# Editing a minibinder against a Floricoccus Nudix hydrolase domain

The target, from a Floricoccus Nudix hydrolase domain-containing protein: MTNDLTILTDDGKVNVRTAAWIEHDGKLLVCKFFDGVISLPGGRIKFGETSQEAVKREVYEEIGEKPKSAKFMAVIENLFNLKVPYHEYLFVYKVEIDYKSEYQPNEENNQTLFWIDMNEIDSLQPKELLKLKGLSDNKLPLHLVNID

The starting design, a helical minibinder of 68 residues: SADEEYVRQARELLARYSPAILRKFEAAEPSSEDEVEDFLVDLYDEGTEAESFFARRLYAELQRRARQ

Folding the sequences together gives this model.
């Protein structure tokens, strides 16, 4: 049985997550909220799986496509408070999948996915992801930090 | 009470943003600030990436309102 990697300490929580950066013809695949903020598909890494394995699993579950490849782009340290302090590591992978205008997830979720023009991603969160826009592969991977 | 107001505001904001998350909230039946915060932590910890980010945004807004 595989459980999410979450460590509760006296000082707060340590989590590890993964996210998929999926491009096609100048567009990025994202999830949109009611207020116009967007995020990448992804989720938690489970005990016993690598971050690469986790991003492939999450893409299959949330998007319904088996990744052709997943290449490490960045790790983001994400420090914030949600009732308690959180110290998170977000592993970002560049993922290749077959292009479709709409996707059917393999597991039930509340997400709506859509393709957005790379010139229109200013509301992408966490905002450190914007530093990955337009970078050539030889500039990757990056280590990024968000502190709220 | 302060607890009742916090719950009311959480319900209001959830109703504006996500009927699906509002259903989870009502099933949890939170009756205090602490229980609303526990719901948001659970949503962050167990939800999709989008739901997790939403939980953070909602928490920040509720905390801002509570300080006023």
């Amino acid at each position: 049985m595989t459980n999410d990697l979450t460590i509760l300490t006296d000082d707060g929580k340590v989590n590890v997550r993964t996210a998929a950066w999926i491009e096609h013809d100048g567009k990025l695949l994202v999830c949109k909220f009611f207020d116009g903020v967007i995020s990448l598909p992804g989720g938690r890494i489970k005990f016993g799986e690598t971050s690469q394995e986790a991003v492939k699993r999450e893409v299959y579950e949330e998007i319904g496509e088996k990744p052709k490849s997943a290449k490490f782009m960045a790790v983001i340290e994400n420090l914030f408070n949600l009732k308690v302090p959180y110290h998170e590591y977000l592993f970002v992978y560049k993922v290749e999948i077959d292009y479709k205008s709409e996707y059917q997830p393999n597991e039930e979720n509340n997400q709506t996915l859509f393709w957005i023009d790379m010139n229109e991603i200013d509301s992408l969160q966490p905002k450190e992801l914007l530093k990955l826009k337009g970078l050539s592969d030889n500039k990757l991977p990056l280590h990024l930090v968000n502190i709220d | 009470s302060a607890d009742e107001e916090y719950v009311r505001q959480a319900r209001e904001l959830l109703a504006r943003y996500s009927p699906a998350i509002l259903r989870k909230f009502e099933a949890a039946e939170p009756s205090s600030e602490d229980e609303v915060e526990d719901f948001l932590v659970d949503l962050y910890d167990e939800g999709t990436e989008a739901e997790s980010f939403f939980a953070r945004r909602l928490y920040a807004e509720l905390q801002r309102r509570a300080r006023q």

The site spans several target strands and their neighbouring loops. The binder's third helix faces the basic target residues Lys13, Arg17, Arg44 and Lys83, along with a hydrophobic patch of Phe80, Leu82 and Tyr86. Its fourth helix reaches across to target Phe33, Asp35 and Asn110.

Every structure here is modelled and every binding outcome is predicted from such a model, with nothing measured. Each candidate edits the baseline, the best binder so far, and is compared with it.

## 1. Ala20Thr

Binder Ala20, in the second helix, only grazes target Asn110. With threonine, predicted affinity is essentially unchanged, and the baseline stays. The larger side chain rests against Asn110, but this peripheral contact seems to add little.

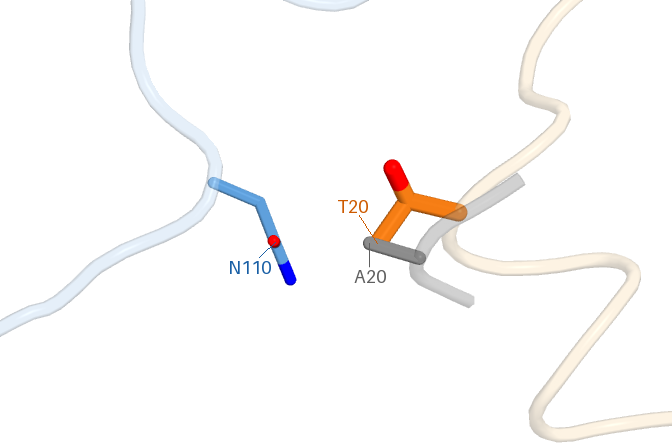
Ala20Thr beside target Asn110, with the old side chain gray, the new one orange and target residues blue. Throughout, dashed lines are the polar contacts of just the one model drawn; a bond that most other predictions lack is treated as absent in the text.

## 2. Asp45Tyr

In the third helix, Asp45 forms a salt bridge with target Lys13 and hydrogen bonds with Tyr86 and, through the backbone, Arg44. Computed binding goes down sharply with tyrosine, and the edit is dropped. No reliable bound arrangement emerges, plausibly because a bulky neutral ring cannot replace a compact carboxylate.

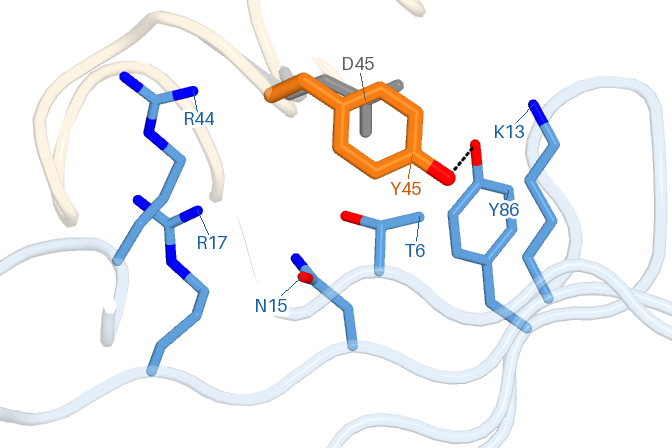
Asp45Tyr with target Lys13, Arg44 and Tyr86.

## 3. Glu49Gln

Glu49 begins the binder's fourth helix, pairing with target Arg17 and touching Gly42. The amide leaves predicted affinity about level and is not kept. Gln49 hydrogen-bonds to the backbone of target Thr18 and Leu40, which may offset the lost salt bridge.

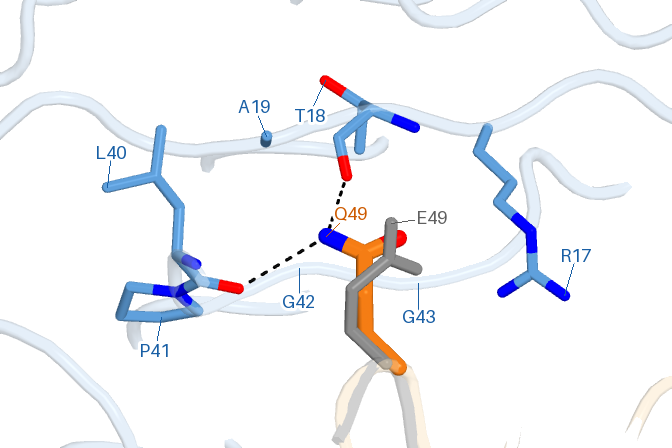
Glu49Gln among target Arg17, Thr18, Leu40 and Gly42.

## 4. Glu46Lys and Glu49Asp

Glu46, at the end of the third helix, brushes target Arg44, while Glu49 pairs with target Arg17. Together the edits are predicted to boost binding greatly, and both enter the baseline.

Lys46 still makes little contact. Asp49 lies against target Gly43, without its salt bridge and close to the target's acidic Glu58, Glu61 and Glu62. Elsewhere, binder Tyr44 and Gly47 gain hydrogen bonds while Thr48 and Glu51 lose theirs. These mixed changes neither explain the gain nor single out one edit.

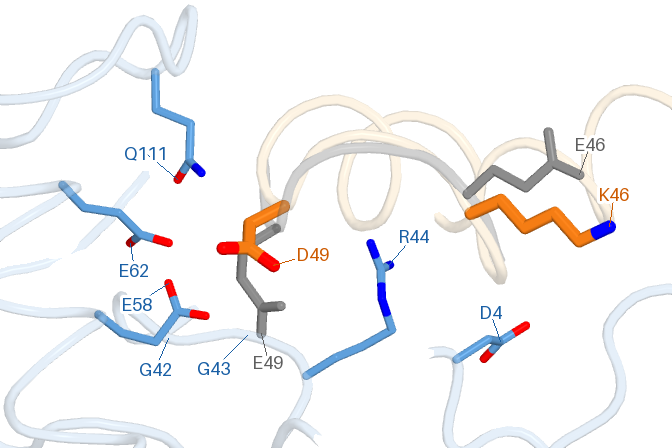
Glu46Lys and Glu49Asp near target Gly43, Arg44, Glu58 and Glu62, with the old binder laid onto the new pose.

## 5. Tyr17Phe and Glu61Ile

Binder Tyr17, in the first helix, and Glu61, in the fourth, both lean on target Phe34. Predicted affinity falls steeply, so neither edit is kept. Phe17 retains that contact and reaches target Asp35, whereas Ile61 has no consistent partner. The missing hydroxyl, the missing acid or both could be responsible.

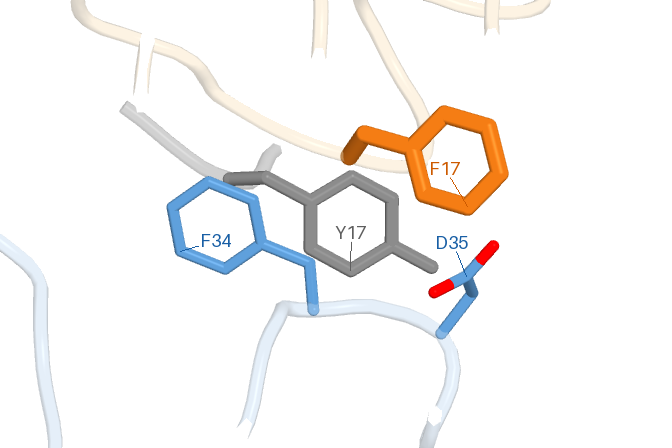
Tyr17Phe beside target Phe34 and Asp35.

## 6. Ala50Phe

Ala50, early in the fourth helix, touches target Asn110 and Gln111. Computed binding goes up, and Phe50 joins the baseline. The ring keeps both neighbours and extends to target Cys31 and Phe33, probably burying surface that a methyl group cannot reach. Binder Asp49 also gains a salt bridge with target Arg17.

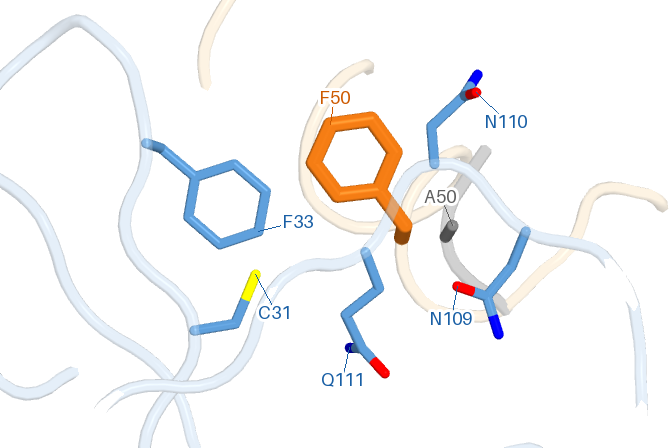
Ala50Phe among target Cys31, Phe33, Asn110 and Gln111.

## 7. Asp34Gln and Phe50Ser

Asp34, in the third helix, pairs with target Lys83, and Phe50 sits among target Cys31, Phe33, Asn110 and Gln111. The combination is predicted to diminish binding severely and is discarded. Gln34 hardly reaches Lys83, while Ser50 gives up most of the ring's packing for a hydrogen bond to the backbone of target Asn109. Either loss could account for the drop.

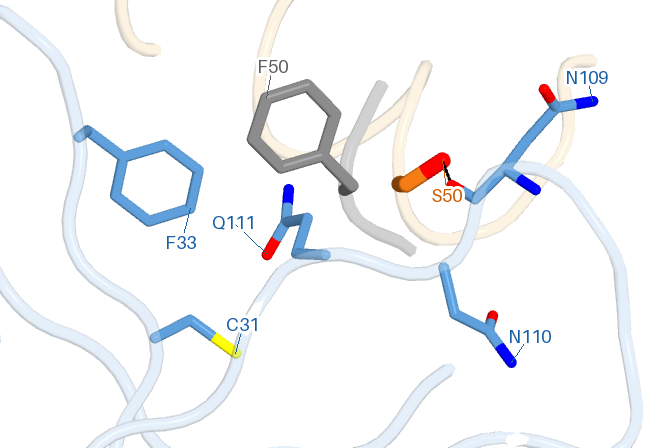
Phe50Ser with target Cys31, Phe33, Asn109 and Gln111.

## 8. Tyr17His

Binder Tyr17 rests on target Phe34. Computed binding holds steady with histidine, and the baseline stands. The smaller ring meets the same partner, suggesting that this contact does not require tyrosine.

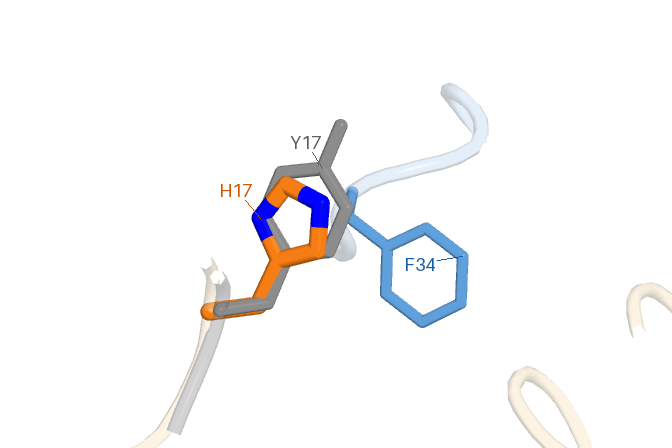
Tyr17His next to target Phe34.

## 9. Phe53Gln

Phe53, in the fourth helix, lies against target Phe33. Predicted affinity rises, and Gln53 is carried forward. Glutamine touches the same residue, so the contacts offer no explanation. A flexible polar side chain may simply suit the partly polar surroundings better.

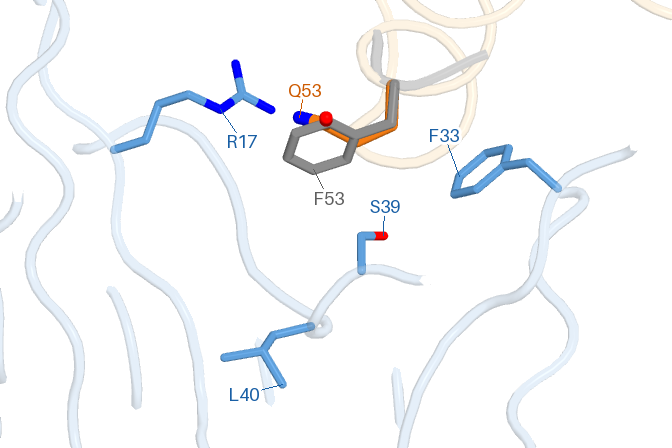
Phe53Gln with target Arg17, Phe33, Ser39 and Leu40.

## 10. Phe54His

The neighbouring binder residue, Phe54, spans target Phe33 and Phe34. Histidine sends computed binding far down and is rejected. It retains only the Phe34 contact, and binder Phe50 loses touch with target Cys31. This aromatic patch appears to favor the larger, more hydrophobic ring.

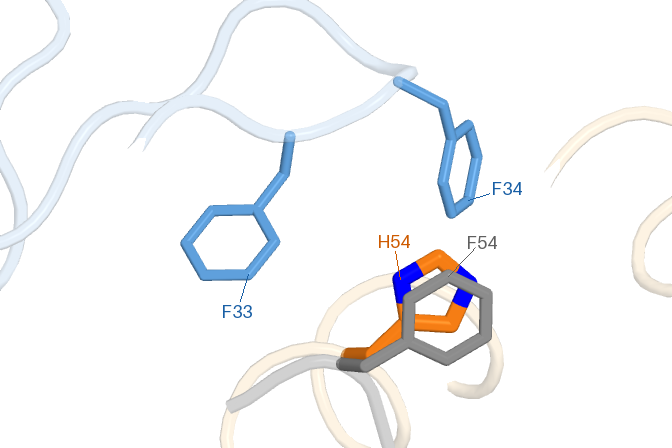
Phe54His beside target Phe33 and Phe34.

## 11. Asp34Glu and Ser52Ala

Asp34 pairs with target Lys83, and Ser52, in the fourth helix, hydrogen-bonds to target Arg44. Predicted affinity scarcely moves, leaving the baseline in place. Glu34 preserves the salt bridge, while Ala52 loses the hydrogen bond and merely skims target Arg17. The serine hydroxyl looks dispensable, at least in this pairing.

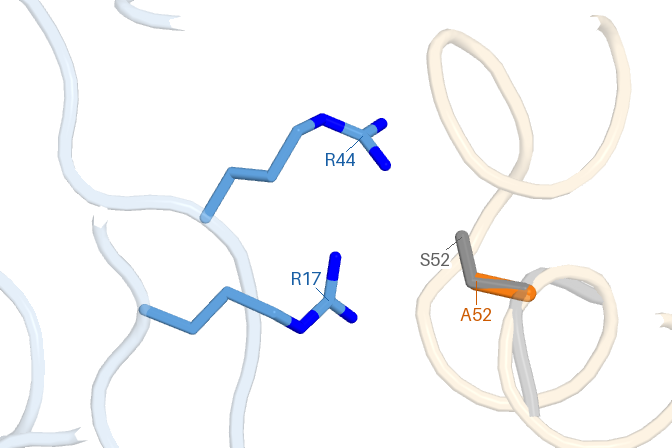
Ser52Ala near target Arg17 and Arg44.

## 12. Phe50Tyr and Arg56Lys

Phe50 contacts target Cys31, Phe33, Asn110 and Gln111. Further along the helix, Arg56 touches target Phe80 and pairs with Asp148. No clear change in binding is predicted, and neither edit is adopted. Tyr50 keeps all the ring's contacts, and Lys56 stays on Phe80 without the salt bridge. Preserved packing probably matters more here than that ion pair.

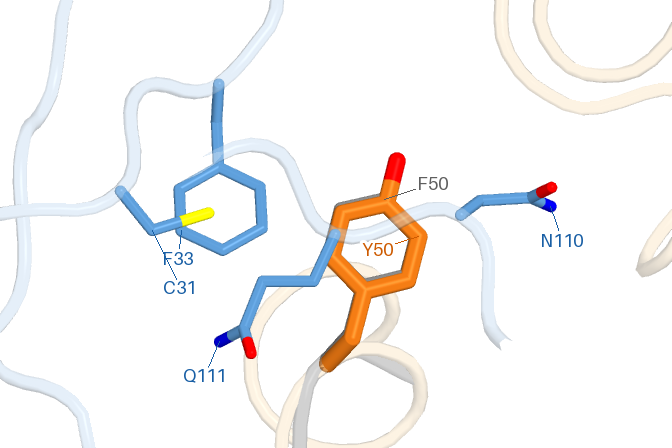
Phe50Tyr among target Cys31, Phe33, Asn110 and Gln111.

## 13. Leu40Lys and Tyr59Met

Leu40, in the third helix, only just reaches target Leu82. Tyr59, in the fourth, covers target Leu82 and Lys83 and hydrogen-bonds to the latter's backbone. Predicted affinity falls a long way, and the candidate is set aside. It yields no dependable model of the complex. A charge at position 40 might disturb the binder's own core, though the effects of the edits cannot be separated.

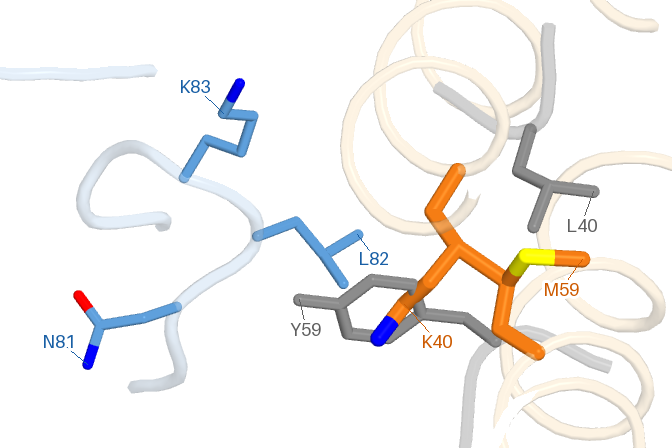
Leu40Lys and Tyr59Met with target Asn81, Leu82 and Lys83.

## 14. Glu37Asp and Tyr59Asp

Glu37, in the third helix, touches target Lys83, on the loop that binder Tyr59 also contacts. Computed binding stays much the same, and the baseline is retained. Asp37 still meets Lys83, while Asp59 keeps only target Leu82. Tyrosine thus seems unnecessary here, which casts suspicion on Leu40Lys in the previous candidate.

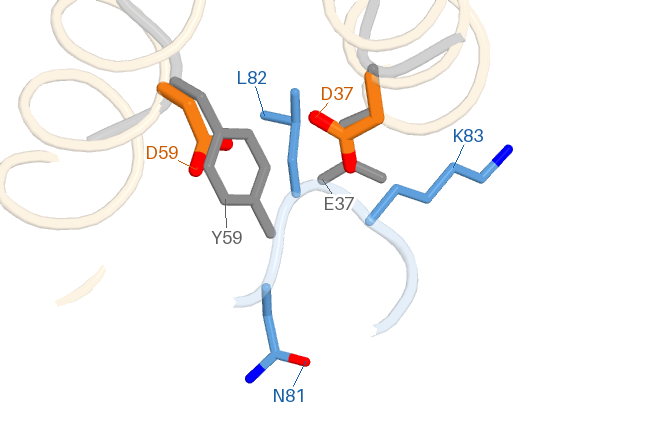
Glu37Asp and Tyr59Asp beside target Asn81, Leu82 and Lys83.

## 15. Lys46Ser

In the current baseline, Lys46 makes a backbone hydrogen bond to target Arg44. Serine has little effect on predicted affinity and is not taken up. The bond persists, as expected of a main-chain contact. This hints that Glu49Asp drove the gain in candidate 4, although removing binder Glu46 may also have helped.

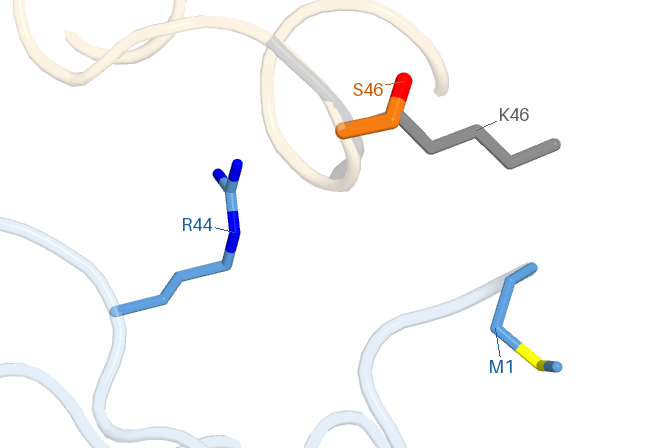
Lys46Ser with target Met1 and Arg44.

## 16. Asp38Glu and Asp45Phe

These third-helix aspartates form salt bridges, Asp38 with target Lys83 and Asp45 with target Lys13. Computed binding goes down heavily, and both edits are dropped. Glu38 keeps its bridge, but Phe45 exchanges its polar bonds for packing against target Thr6, Leu8 and Lys13. Given the result with Asp45Tyr, position 45 is the likelier cause.

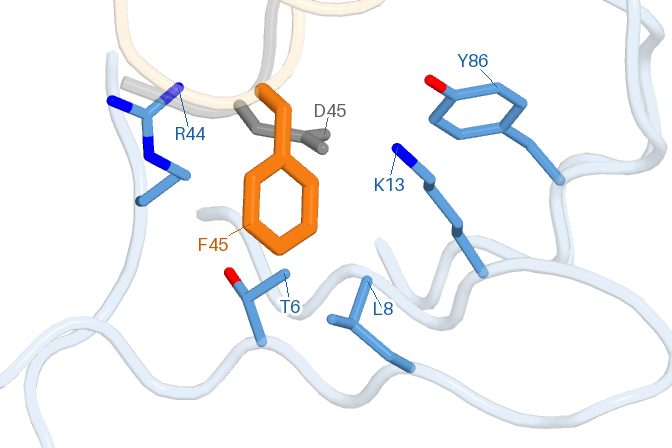
Asp45Phe among target Thr6, Leu8, Lys13 and Tyr86.

## 17. Arg57Lys

Arg57, in the fourth helix, lies across target Phe33, Phe34 and Val37 and forms a salt bridge with Asp35. Lysine is predicted to diminish binding greatly, so arginine stays. Lys57 keeps the hydrophobic neighbours but trades Asp35 for a hydrogen bond to target Ser39. Arginine's longer reach and flat guanidinium group probably allow it to pack and pair at once.

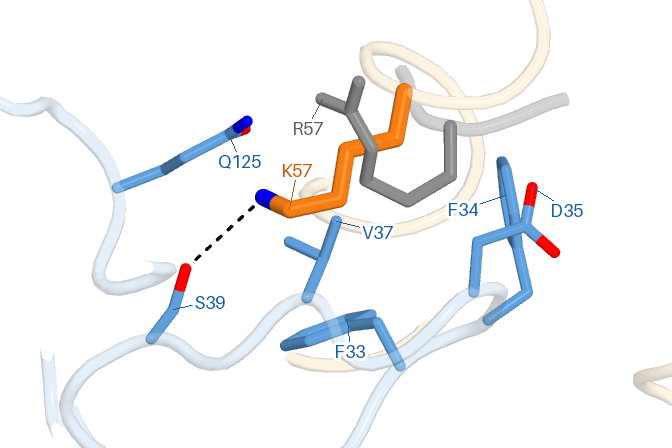
Arg57Lys with target Phe33, Phe34, Asp35, Val37 and Ser39.

## 18. Val41Glu

Val41, in the third helix, sits against target Leu82 and Lys83. Predicted affinity is about equal with glutamate, and valine remains. Glu41 pairs with target Lys13 and hydrogen-bonds to the backbone of Lys83 and Val84. The cost of stripping water from a carboxylate may cancel these gains.

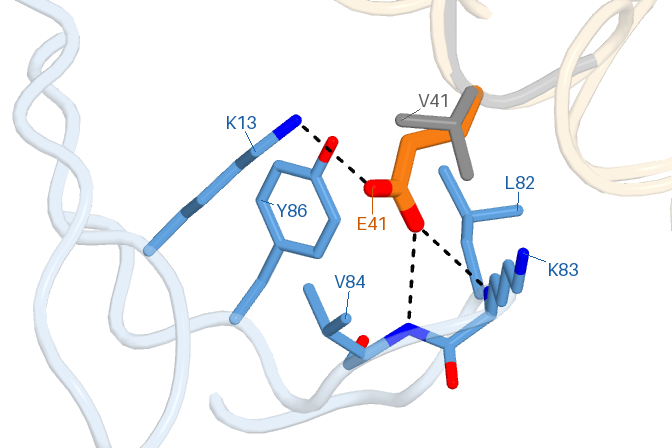
Val41Glu near target Lys13, Leu82, Lys83 and Val84.

## 19. Asp45Asn

Binder Asp45 links target Lys13, Arg44 and Tyr86, and asparagine offers nearly the same shape without the charge. Predicted affinity falls, and the baseline is unchanged. Asn45 keeps the hydrogen bond to Tyr86 but loses the salt bridge to Lys13. Charge itself therefore seems to matter, with bulk a likely further penalty for the aromatic replacements.

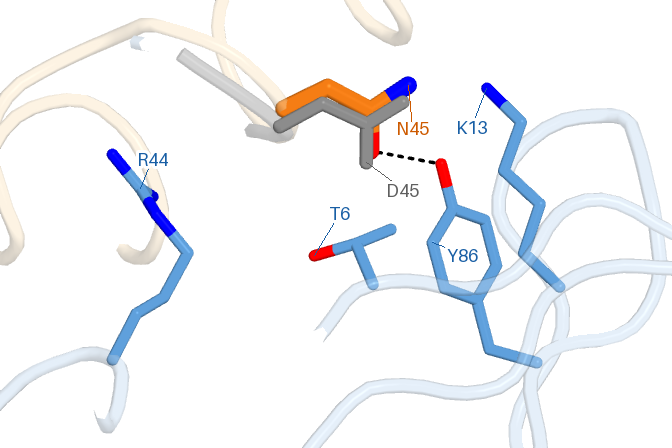
Asp45Asn with target Thr6, Lys13, Arg44 and Tyr86.

## The final design and what the target favors

The best design overall is candidate 9, which carries Glu46Lys, Glu49Asp, Ala50Phe and Phe53Gln. Its interface is modelled with confidence, and its predicted affinity is far above that of the starting design.

Final sequence: SADEEYVRQARELLARYSPAILRKFEAAEPSSEDEVEDFLVDLYDKGTDFESQFARRLYAELQRRARQ

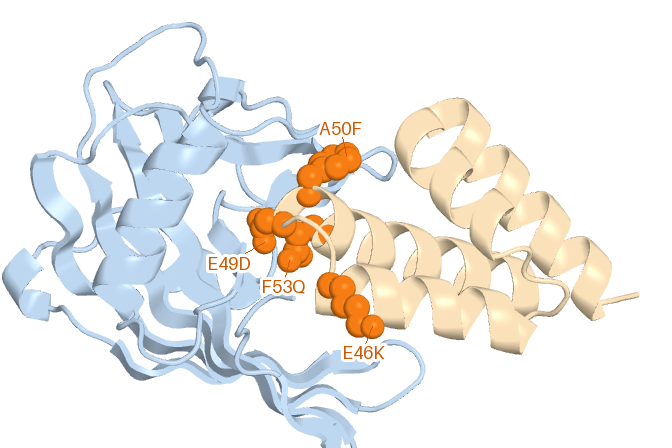
The whole final complex, with the target pale blue, the binder pale orange and the side chains that differ from the start as orange spheres.

On the binder's third helix, the predictions favor aspartate at 45, facing target Lys13 and Tyr86. Acids at 34 and 38 pair with target Lys83, and binder Tyr44 covers the hydrophobic patch, though their individual contributions are untested.

On the fourth helix, they favor phenylalanine or tyrosine at 50, glutamine over phenylalanine at 53, phenylalanine at 54 and arginine at 57, all gathered around target Phe33. Aspartate at 49 is favored in combination with lysine or serine at 46. Binder positions 20, 37, 41, 52, 56 and 59 accept at least some substitution, and extra contacts at 20 and 41 bring no predicted benefit.

The predictions argue against neutral or bulky residues at 45, histidine at 54 and lysine at 57. Paired edits also counsel caution over lysine at 40, serine at 50 with glutamine at 34, and phenylalanine at 17 with isoleucine at 61.